The target is small ribosomal subunit protein bS6.

Target sequence: MRSYQSVLIVKSDLDEAQVDRVLEKITEFLSKNNGSILKAEKWGKKRLAYRINKSRFGYYLNVYHTCESLKVPALEAAYKLYDLILKFLVIRLTDKQLELAMEHEYEVEAEEKKRSHVR

Starting binder: GKIYYISEKLLEEFIPLPKGGDNYEEMTPEQKDFFEEFLKEAEKRGMDIVFVDDGEPKINVKIKDIMEVLWDVADKVYKKYYGEDEEEEQ

Predicted complex (target, then binder):
């Protein structure tokens, strides 16, 4: 059992309910591969550098999760077969990287520093 | 700056080369500009990017730091090639 980060680009024309359905599907894929979601984030609609399936936009999802290392190829195969996922990347995280990613990046640390500086 | 070690495998998934990217001579001026602007913007933010050929998607820091650069560069390069109107005059 290891910690992973899945960064997924899904179709950009999905409404909120459809995005939630994609996350439910990802949860299902993880369950079938002895994993579970730790945290899911909607990074939103972003312009891509190039077209993917004729689209210049993608909706980014970021999922921190567990998975058995031997099951990662099966997880990736499930992502690949799901029509709404345009691209994905599964990155293995150390415990330190996971801890930092879940805590540090959402503490608004830069905002507090800017406010204390002379304008 | 901070040194960001990014595997080429990771980069290929999010800095799209065309599917004909295995034909490197088919890179458009827009694609070439994207790489230049990516490195320039990263340097401006104090990020020193080092690409590694590790065969696996890896990064030594938070991937979101890189994604934010990629998204901003995508907007900038798009504006350069398609203008503010976002329409091709054909």
């Amino acid at each position: 059992m290891r910690s992973y980060q899945s960064v997924l680009i899904v179709k950009s024309d999905l409404d909120e309910a459809q995005v939630d359905r994609v996350l439910e599907k990802i949860t299902e894929f993880l369950s079938k591969n002895n994993g579970s979601i730790l945290k899911a984030e909607k990074w939103g609609k972003k312009r891509l550098a190039y077209r993917i399936n004729k689209s210049r936009f993608g909706y980014y999802l970021n999922v921190y999760h567990t998975c058995e290392s031997l099951k990662v190829p099966a997880l990736e195969a499930a992502y690949k077969l799901y029509d709404l996922i345009l691209k994905f990347l599964v990155i293995r995280l150390t415990d330190k990287q996971l801890e930092l990613a879940m805590e540090h990046e959402y503490e608004v640390e830069a905002e507090e520093k800017k406010r204390s500086h002379v304008r | 700056g901070k040194i960001y070690y990014i595997s080429e495998k990771l980069l290929e998934e999010f800095i799209p080369l065309p599917k004909g990217g295995d034909n490197y001579e088919e890179m458009t001026p827009e694609q070439k500009d994207f790489f230049e602007e990516f490195l320039k913007e990263a340097e401006k933010r104090g990020m020193d990017i080092v690409f590694v050929d590790d065969g696996e998607p890896k990064i030594n820091v938070k991937i979101k730091d890189i994604m934010e650069v990629l998204w901003d560069v995508a907007d900038k390069v798009y504006k350069k090639y398609y203008g503010e109107d976002e329409e091709e005059e054909q």

Every structure here is modeled, and every verdict on binding is a prediction drawn from the modeled interface, not a measurement.

Problem: The first step applies F14R+F34V to the starting binder, our initial reference (the best design so far). Binder F14, in helix 1, lies against target V7, I9, Y60 and L89, while F34, in helix 2, meets target A49. What happens?

Solution: The result is a large predicted loss, with no reliable placement of the binder. A charged arginine probably suits the greasy patch under F14 poorly, though neither swap is tested alone.

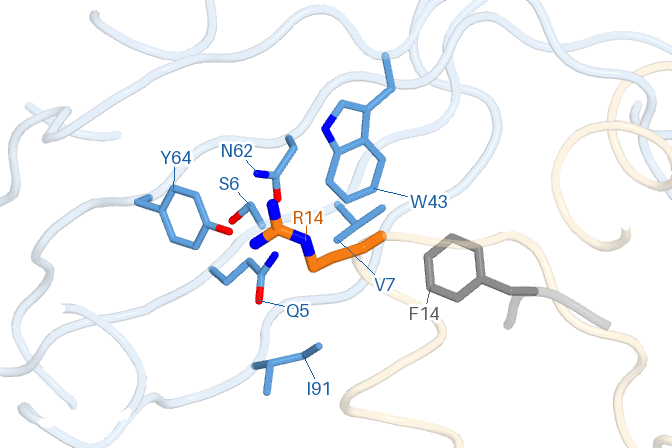
F14R near target V7, W43 and I91, with the old side chain gray, the new one orange and target residues blue. Each close-up shows one of several predicted models, with close polar atoms joined by dashes; a bond that most other predictions lack is treated as absent in the text.

Problem: How does F34V+E89M fare? F34 rests on target A49, and the binder's tail residue E89 has no steady partner.

Solution: Predicted binding is improved, and this becomes the reference. V34 only grazes target A49, and M89 brushes target R47. The binder shifts, bringing its F14, I59 and I63 against target F88, I91 and Q5, respectively, which may explain the gain. That V34 is tolerated also points to F14R as the earlier trouble.

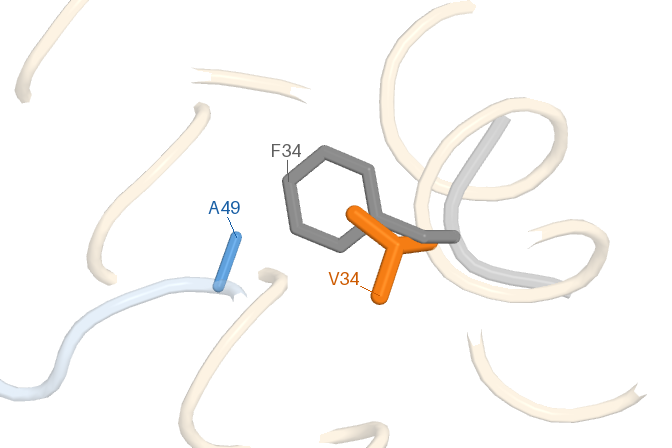
F34V beside target A49.

Problem: I49T+E88K changes a binder residue in strand 2 and another in the tail, neither in steady contact with the target. Does it matter?

Solution: The pair is computed to be unfavorable and is dropped. Neither new residue engages the target, but binder L10 and I59 leave target I91. Threonine may support the binder's fold less well than isoleucine.

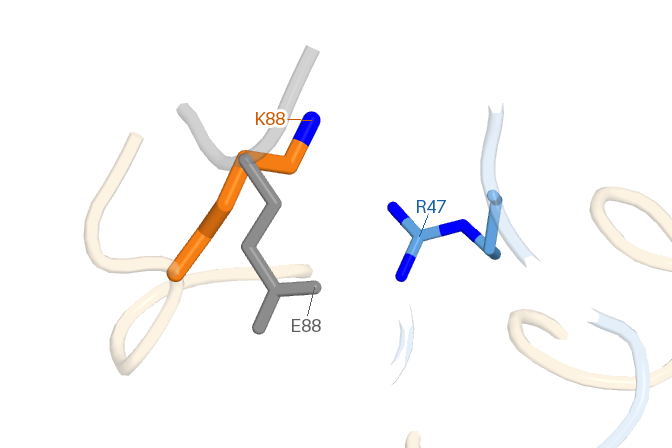
E88K near target R47.

Problem: What follows from Y4W+P18D? Binder Y4, in strand 1, and P18, in a loop, have no lasting target contacts.

Solution: Predicted binding is reduced, so the reference stays. The new residues also lack partners, while binder L10 loses target I91 and F14 loses target F88. Any cause appears indirect.

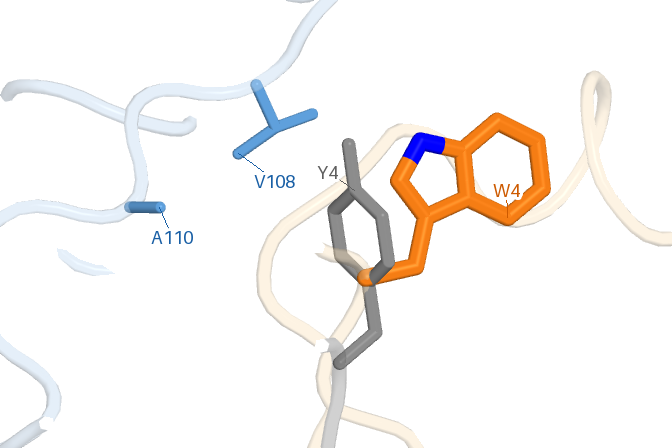
Y4W with target V108 and A110.

Problem: Binder E13, in helix 1, forms a salt bridge with target K87 and a backbone hydrogen bond to target Y50. Loop residue K62 has no steady partner. What does E13V+K62Y do?

Solution: Predicted binding is essentially unchanged, and the reference stands. V13 keeps the backbone bond but gives up the salt bridge, and Y62 settles against target H104. Either the bridge matters little or new contacts offset its loss.

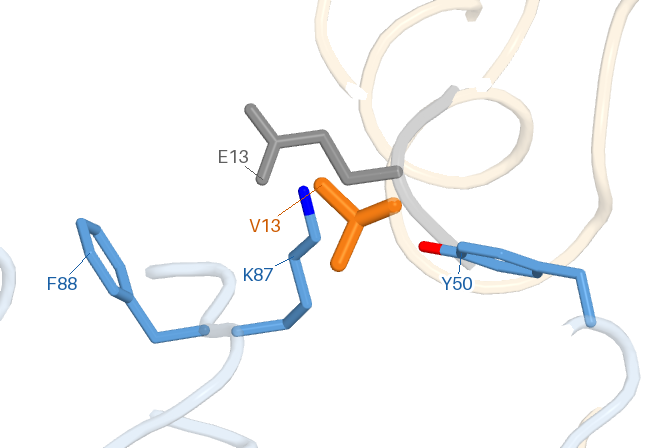
E13V with target Y50, K87 and F88.

Problem: The next step is Y4R+Y5H+F14Q+I63V. Binder Y4 and Y5 lie off the interface, F14 touches target I9, Y60, F88 and L89, and I63, in helix 3, touches target Q5 and I91. What is predicted?

Solution: The set is strongly disfavored by the calculation, which finds no dependable complex. A polar glutamine and a shorter valine plausibly weaken two nonpolar contacts at once.

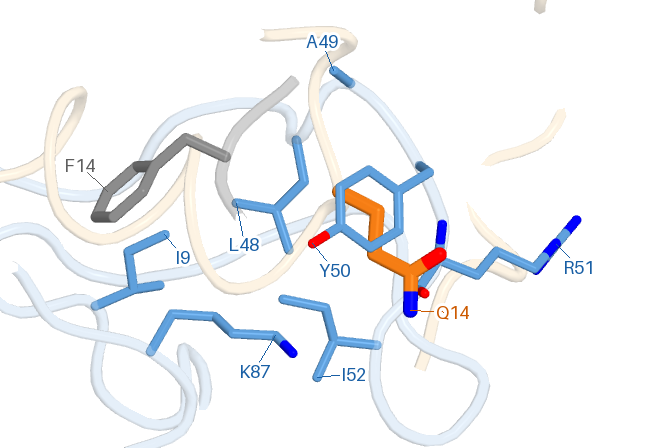
F14Q near target I9, Y50 and K87.

Problem: What about L10A+N60L? Binder L10, in helix 1, leans on target L89 and I91, while loop residue N60 holds no target contact.

Solution: This is predicted to diminish binding. A10 scarcely reaches target L89, and L60 only skims target Q97. Alanine is probably too short to cover the nonpolar surface that leucine does.

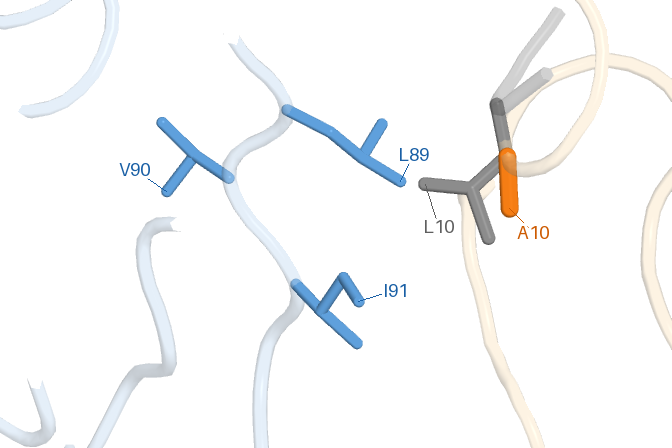
L10A with target L89, V90 and I91.

Problem: I63L+A74K alters helix 3 of the binder, where I63 meets target Q5 and I91, and A74 sits against target R47. How does it compare?

Solution: Predicted binding is sharply reduced, and the model cannot settle on a binding position. Lysine brings bulk and positive charge next to target R47, a likely conflict, though leucine's different branching could contribute.

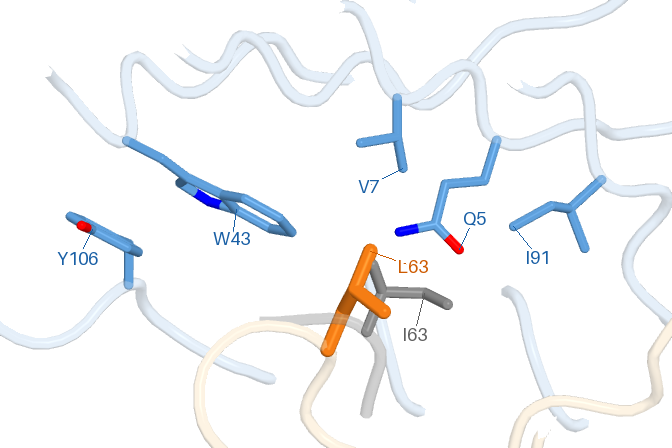
I63L among target Q5, V7, W43 and I91.

Problem: Binder I3, in strand 1, is off the interface, whereas F14 spans target I9, Y60, F88 and L89. What comes of I3V+F14L?

Solution: It brings a predicted loss. L14 retains only target L89, and binder E13 loses its backbone bond to target Y50. Being hydrophobic seems insufficient here, since leucine lacks the breadth of the aromatic ring.

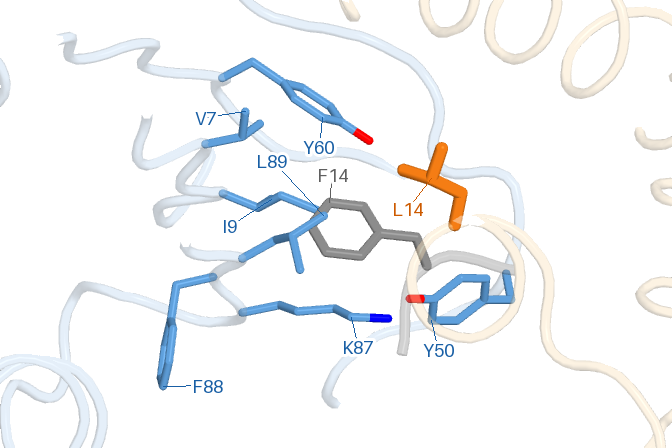
F14L with target I9, Y60, F88 and L89.

Problem: Consider Y5F+V50A+W71Y+E88Q. Of these binder residues only W71, in helix 3, engages the target, at W43, K46 and Y60. What is the effect?

Solution: The combination is computed to be highly unfavorable, leaving no trustworthy pose. Tyrosine may fill the site less completely than tryptophan's double ring, and V50A could loosen the binder's own fold at strand 2.

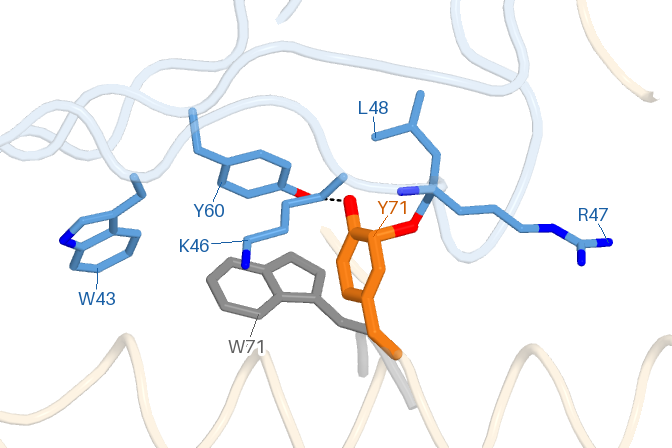
W71Y with target W43, K46 and Y60.

Problem: Neither F35, in the binder's helix 2, nor E56, in a loop, touches the target consistently. How does F35M+E56F turn out?

Solution: It is disfavored by the calculation. F56 finds target R92, but the binder moves and its F14 parts from target F88. A new contact need not mean a gain, and replacing F35 may disturb internal packing.

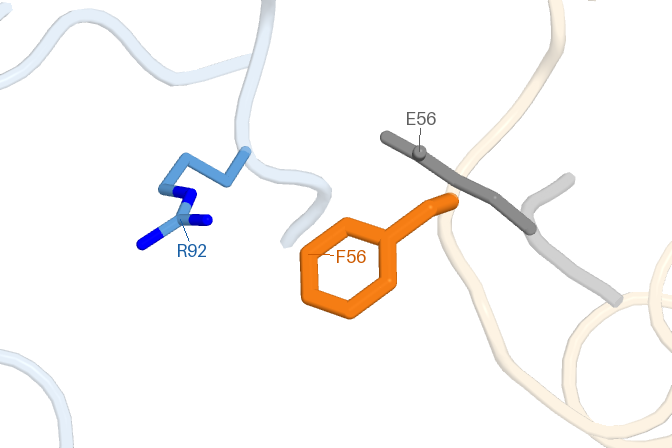
E56F beside target R92.

Problem: In I3E+E13Q+F14D+K62I, binder I3 and K62 start without partners, E13 bonds to target Y50 and K87, and F14 covers target I9, Y60, F88 and L89. What results?

Solution: A large predicted loss follows, with no credible docking. Burying a charged aspartate in the nonpolar site of F14 is the likeliest cost, although four simultaneous swaps leave that unproven.

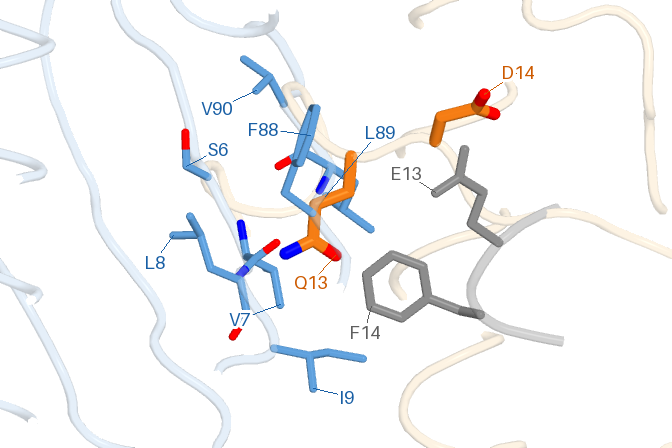
F14D and E13Q near target V7, I9, F88 and L89.

Problem: F14I+K62L replaces the binder ring that lies on target I9, Y60, F88 and L89, along with the unengaged loop lysine. Which way does it go?

Solution: Predicted binding is reduced. L62 reaches target L100 and A101, but I14 makes only glancing contact with target L89. As with leucine at position 14, a smaller aliphatic side chain apparently cannot stand in for the ring.

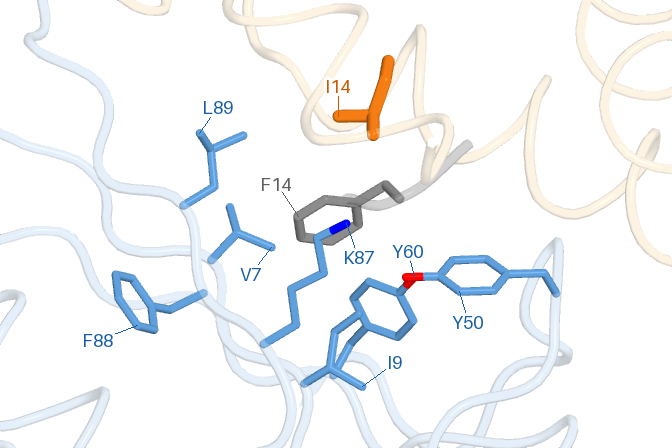
F14I with target I9, Y60, F88 and L89.

Problem: What does E13K+G21L+W71L+E88A do? Binder E13 pairs with target K87 and Y50, W71 nestles against target W43, K46 and Y60, and loop residues G21 and E88 have no regular partners.

Solution: It is predicted to diminish binding greatly, and no clear pose emerges. Losing the broad tryptophan surface and placing a lysine near target K87 are both plausible causes.

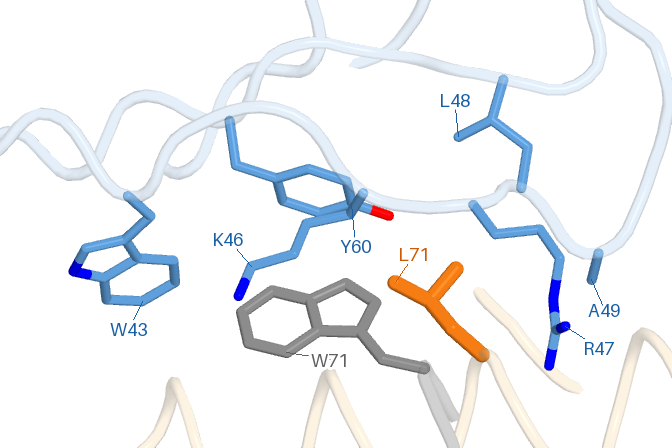
W71L with target W43, K46 and Y60.

Problem: L11V+E13L changes the binder's helix 1, where L11 grazes target L89 and E13 bonds to target Y50 and K87. How does it fare?

Solution: The step is computed to be unfavorable. V11 loses touch with the target, and L13 lies on target V7 and L89, without the backbone bond. Valine at 13 keeps that bond in the earlier neutral step, so its loss may matter, as may shortening L11.

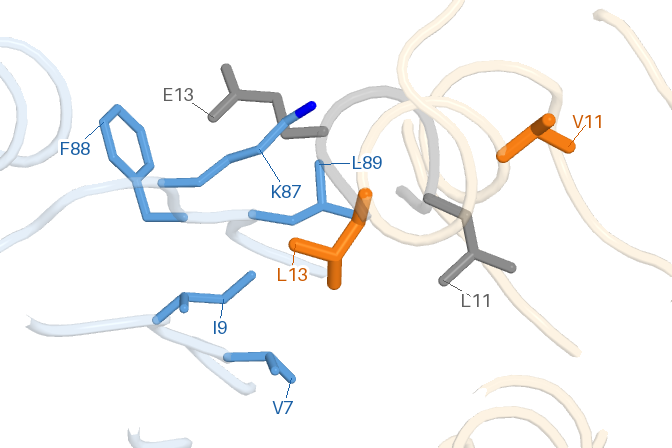
E13L and L11V with target V7, K87 and L89.

Problem: Take L11F+V61W+W71M+Y78E. Binder L11 brushes target L89, and loop residue V61 has no steady contact. In helix 3, W71 meets target W43, K46 and Y60, and Y78 lies along target R47. What is expected?

Solution: The calculation strongly disfavors it and cannot place the binder with confidence. Removing two aromatic rings probably strips helix 3 of much of its packing, and the added bulk elsewhere may not fit.

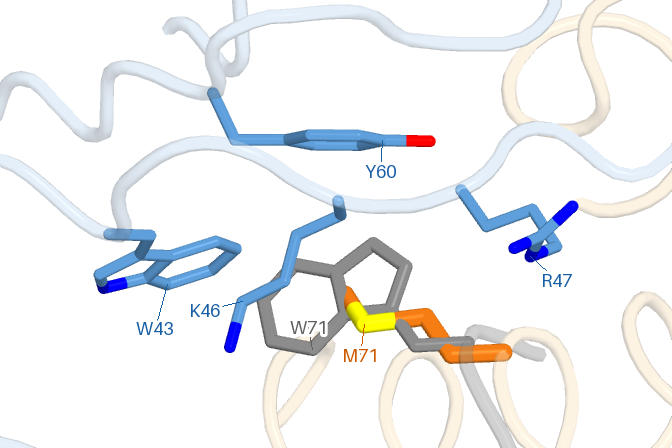
W71M with target W43, K46, R47 and Y60.

Problem: Binder I15, in a loop, lightly touches target Y50, and D65, in helix 3, has no target partner. What happens with I15F+D65Q?

Solution: This is a predicted gain, and both swaps join the reference. F15 still only brushes target Y50, and Q65 stays unengaged. As the pose adjusts, binder K9 gains a salt bridge to target E76 and contact with target L89, and V61 meets target Q97. Meanwhile E13 loses its bridge to target K87, F14 leaves target Y60 and L10 leaves target I91. These mixed changes do not clearly explain the gain.

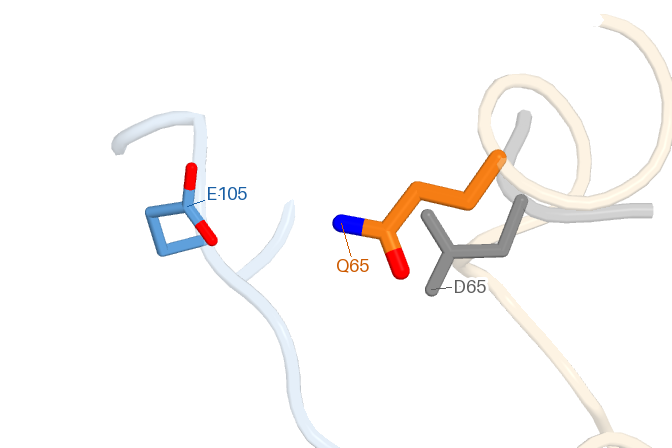
D65Q near target E105.

Problem: D53K+K58V+I59K+K62R reworks the binder loop before helix 3. D53 and K58 lack steady contacts, I59 rests on target I91 and Q97, and K62 on target Y106. What is the verdict?

Solution: The set is predicted to boost binding and becomes the reference. V58 makes a backbone hydrogen bond to target Q97, which K59 now barely reaches, and K53 and R62 have no stable partners. Binder K9 loses its bridge to target E76. The loop may sit better against Q97, but no single swap can be credited.

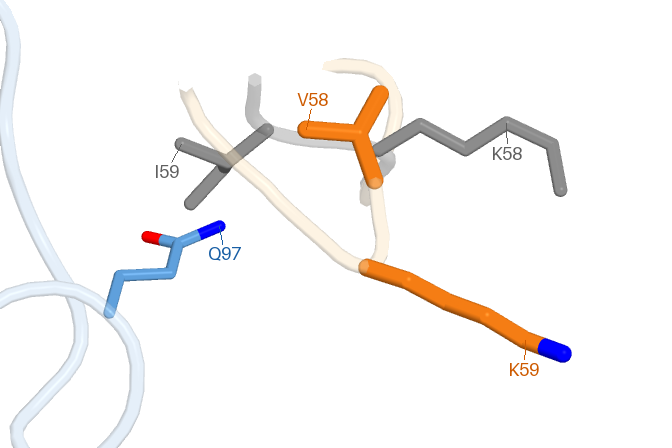
I59K and K58V beside target Q97.

Problem: How does E13D+P16Q+E30D+K59L compare? Binder E13 has its backbone bond to target Y50, loop residue P16 sits on target A49 and Y50, E30 in helix 2 forms a salt bridge with target R56, and K59 skims target Q97.

Solution: Predicted binding is greatly reduced. D13 loses the backbone bond, Q16 keeps only target Y50, D30 loses the bridge, and L59 merely grazes target Q97 and L100. The shorter acids and the loss of a rigid proline may together unseat this edge of the interface.

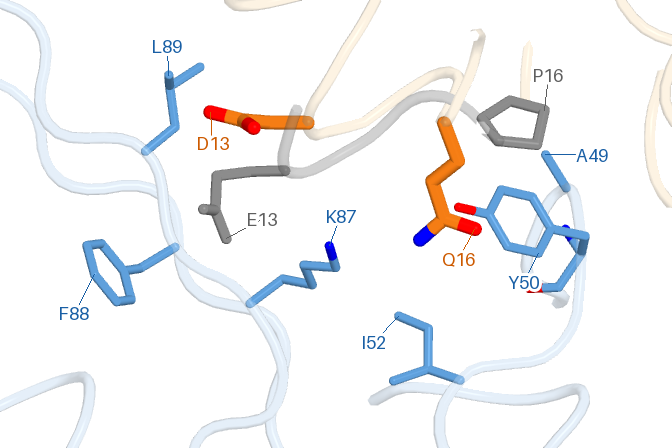
E13D and P16Q with target A49, Y50 and K87.

The best design overall carries I15F+F34V+D53K+K58V+I59K+K62R+D65Q+E89M. It shows a large predicted gain over the start and has a confidently modeled interface.

Final binder: GKIYYISEKLLEEFFPLPKGGDNYEEMTPEQKDVFEEFLKEAEKRGMDIVFVKDGEPVKNVRIKQIMEVLWDVADKVYKKYYGEDEEEMQ

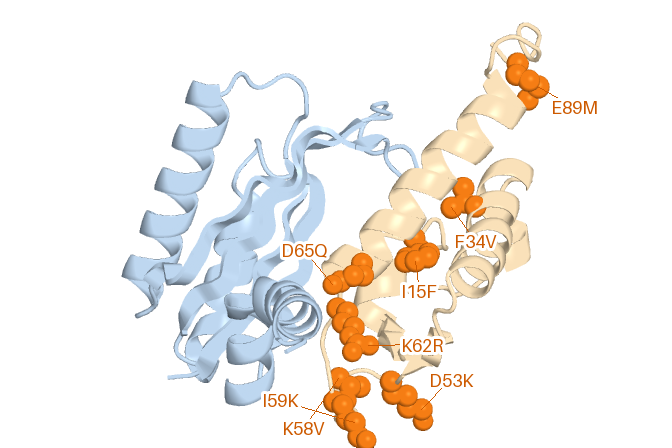
The final complex, with the target pale blue, the binder pale orange and side chains that differ from the start as orange spheres.

The predictions favor a binder with two aromatic anchors. F14 covers target V7, I9 and L89, with nonpolar L10 and I63 extending the cover across target L89, V7 and I91. W71 lies against target W43, K46 and Y60. Every step that replaces either anchor is a predicted loss, though always alongside other swaps.

Around target R47, the favored design places a small A74, an acidic D75 and an aromatic Y78. It also keeps P16 on target A49 and Y50, pairs E30 with target R56, and makes backbone hydrogen bonds from positions 13 and 58 to target Y50 and Q97. The salt bridge to target K87 appears dispensable.

The calculations argue against smaller side chains at binder positions 10, 14 and 71, especially polar or charged ones at 14, and against a bulky positive residue beside target R47. Extra hydrophobic contacts at the rim bring no dependable predicted gain.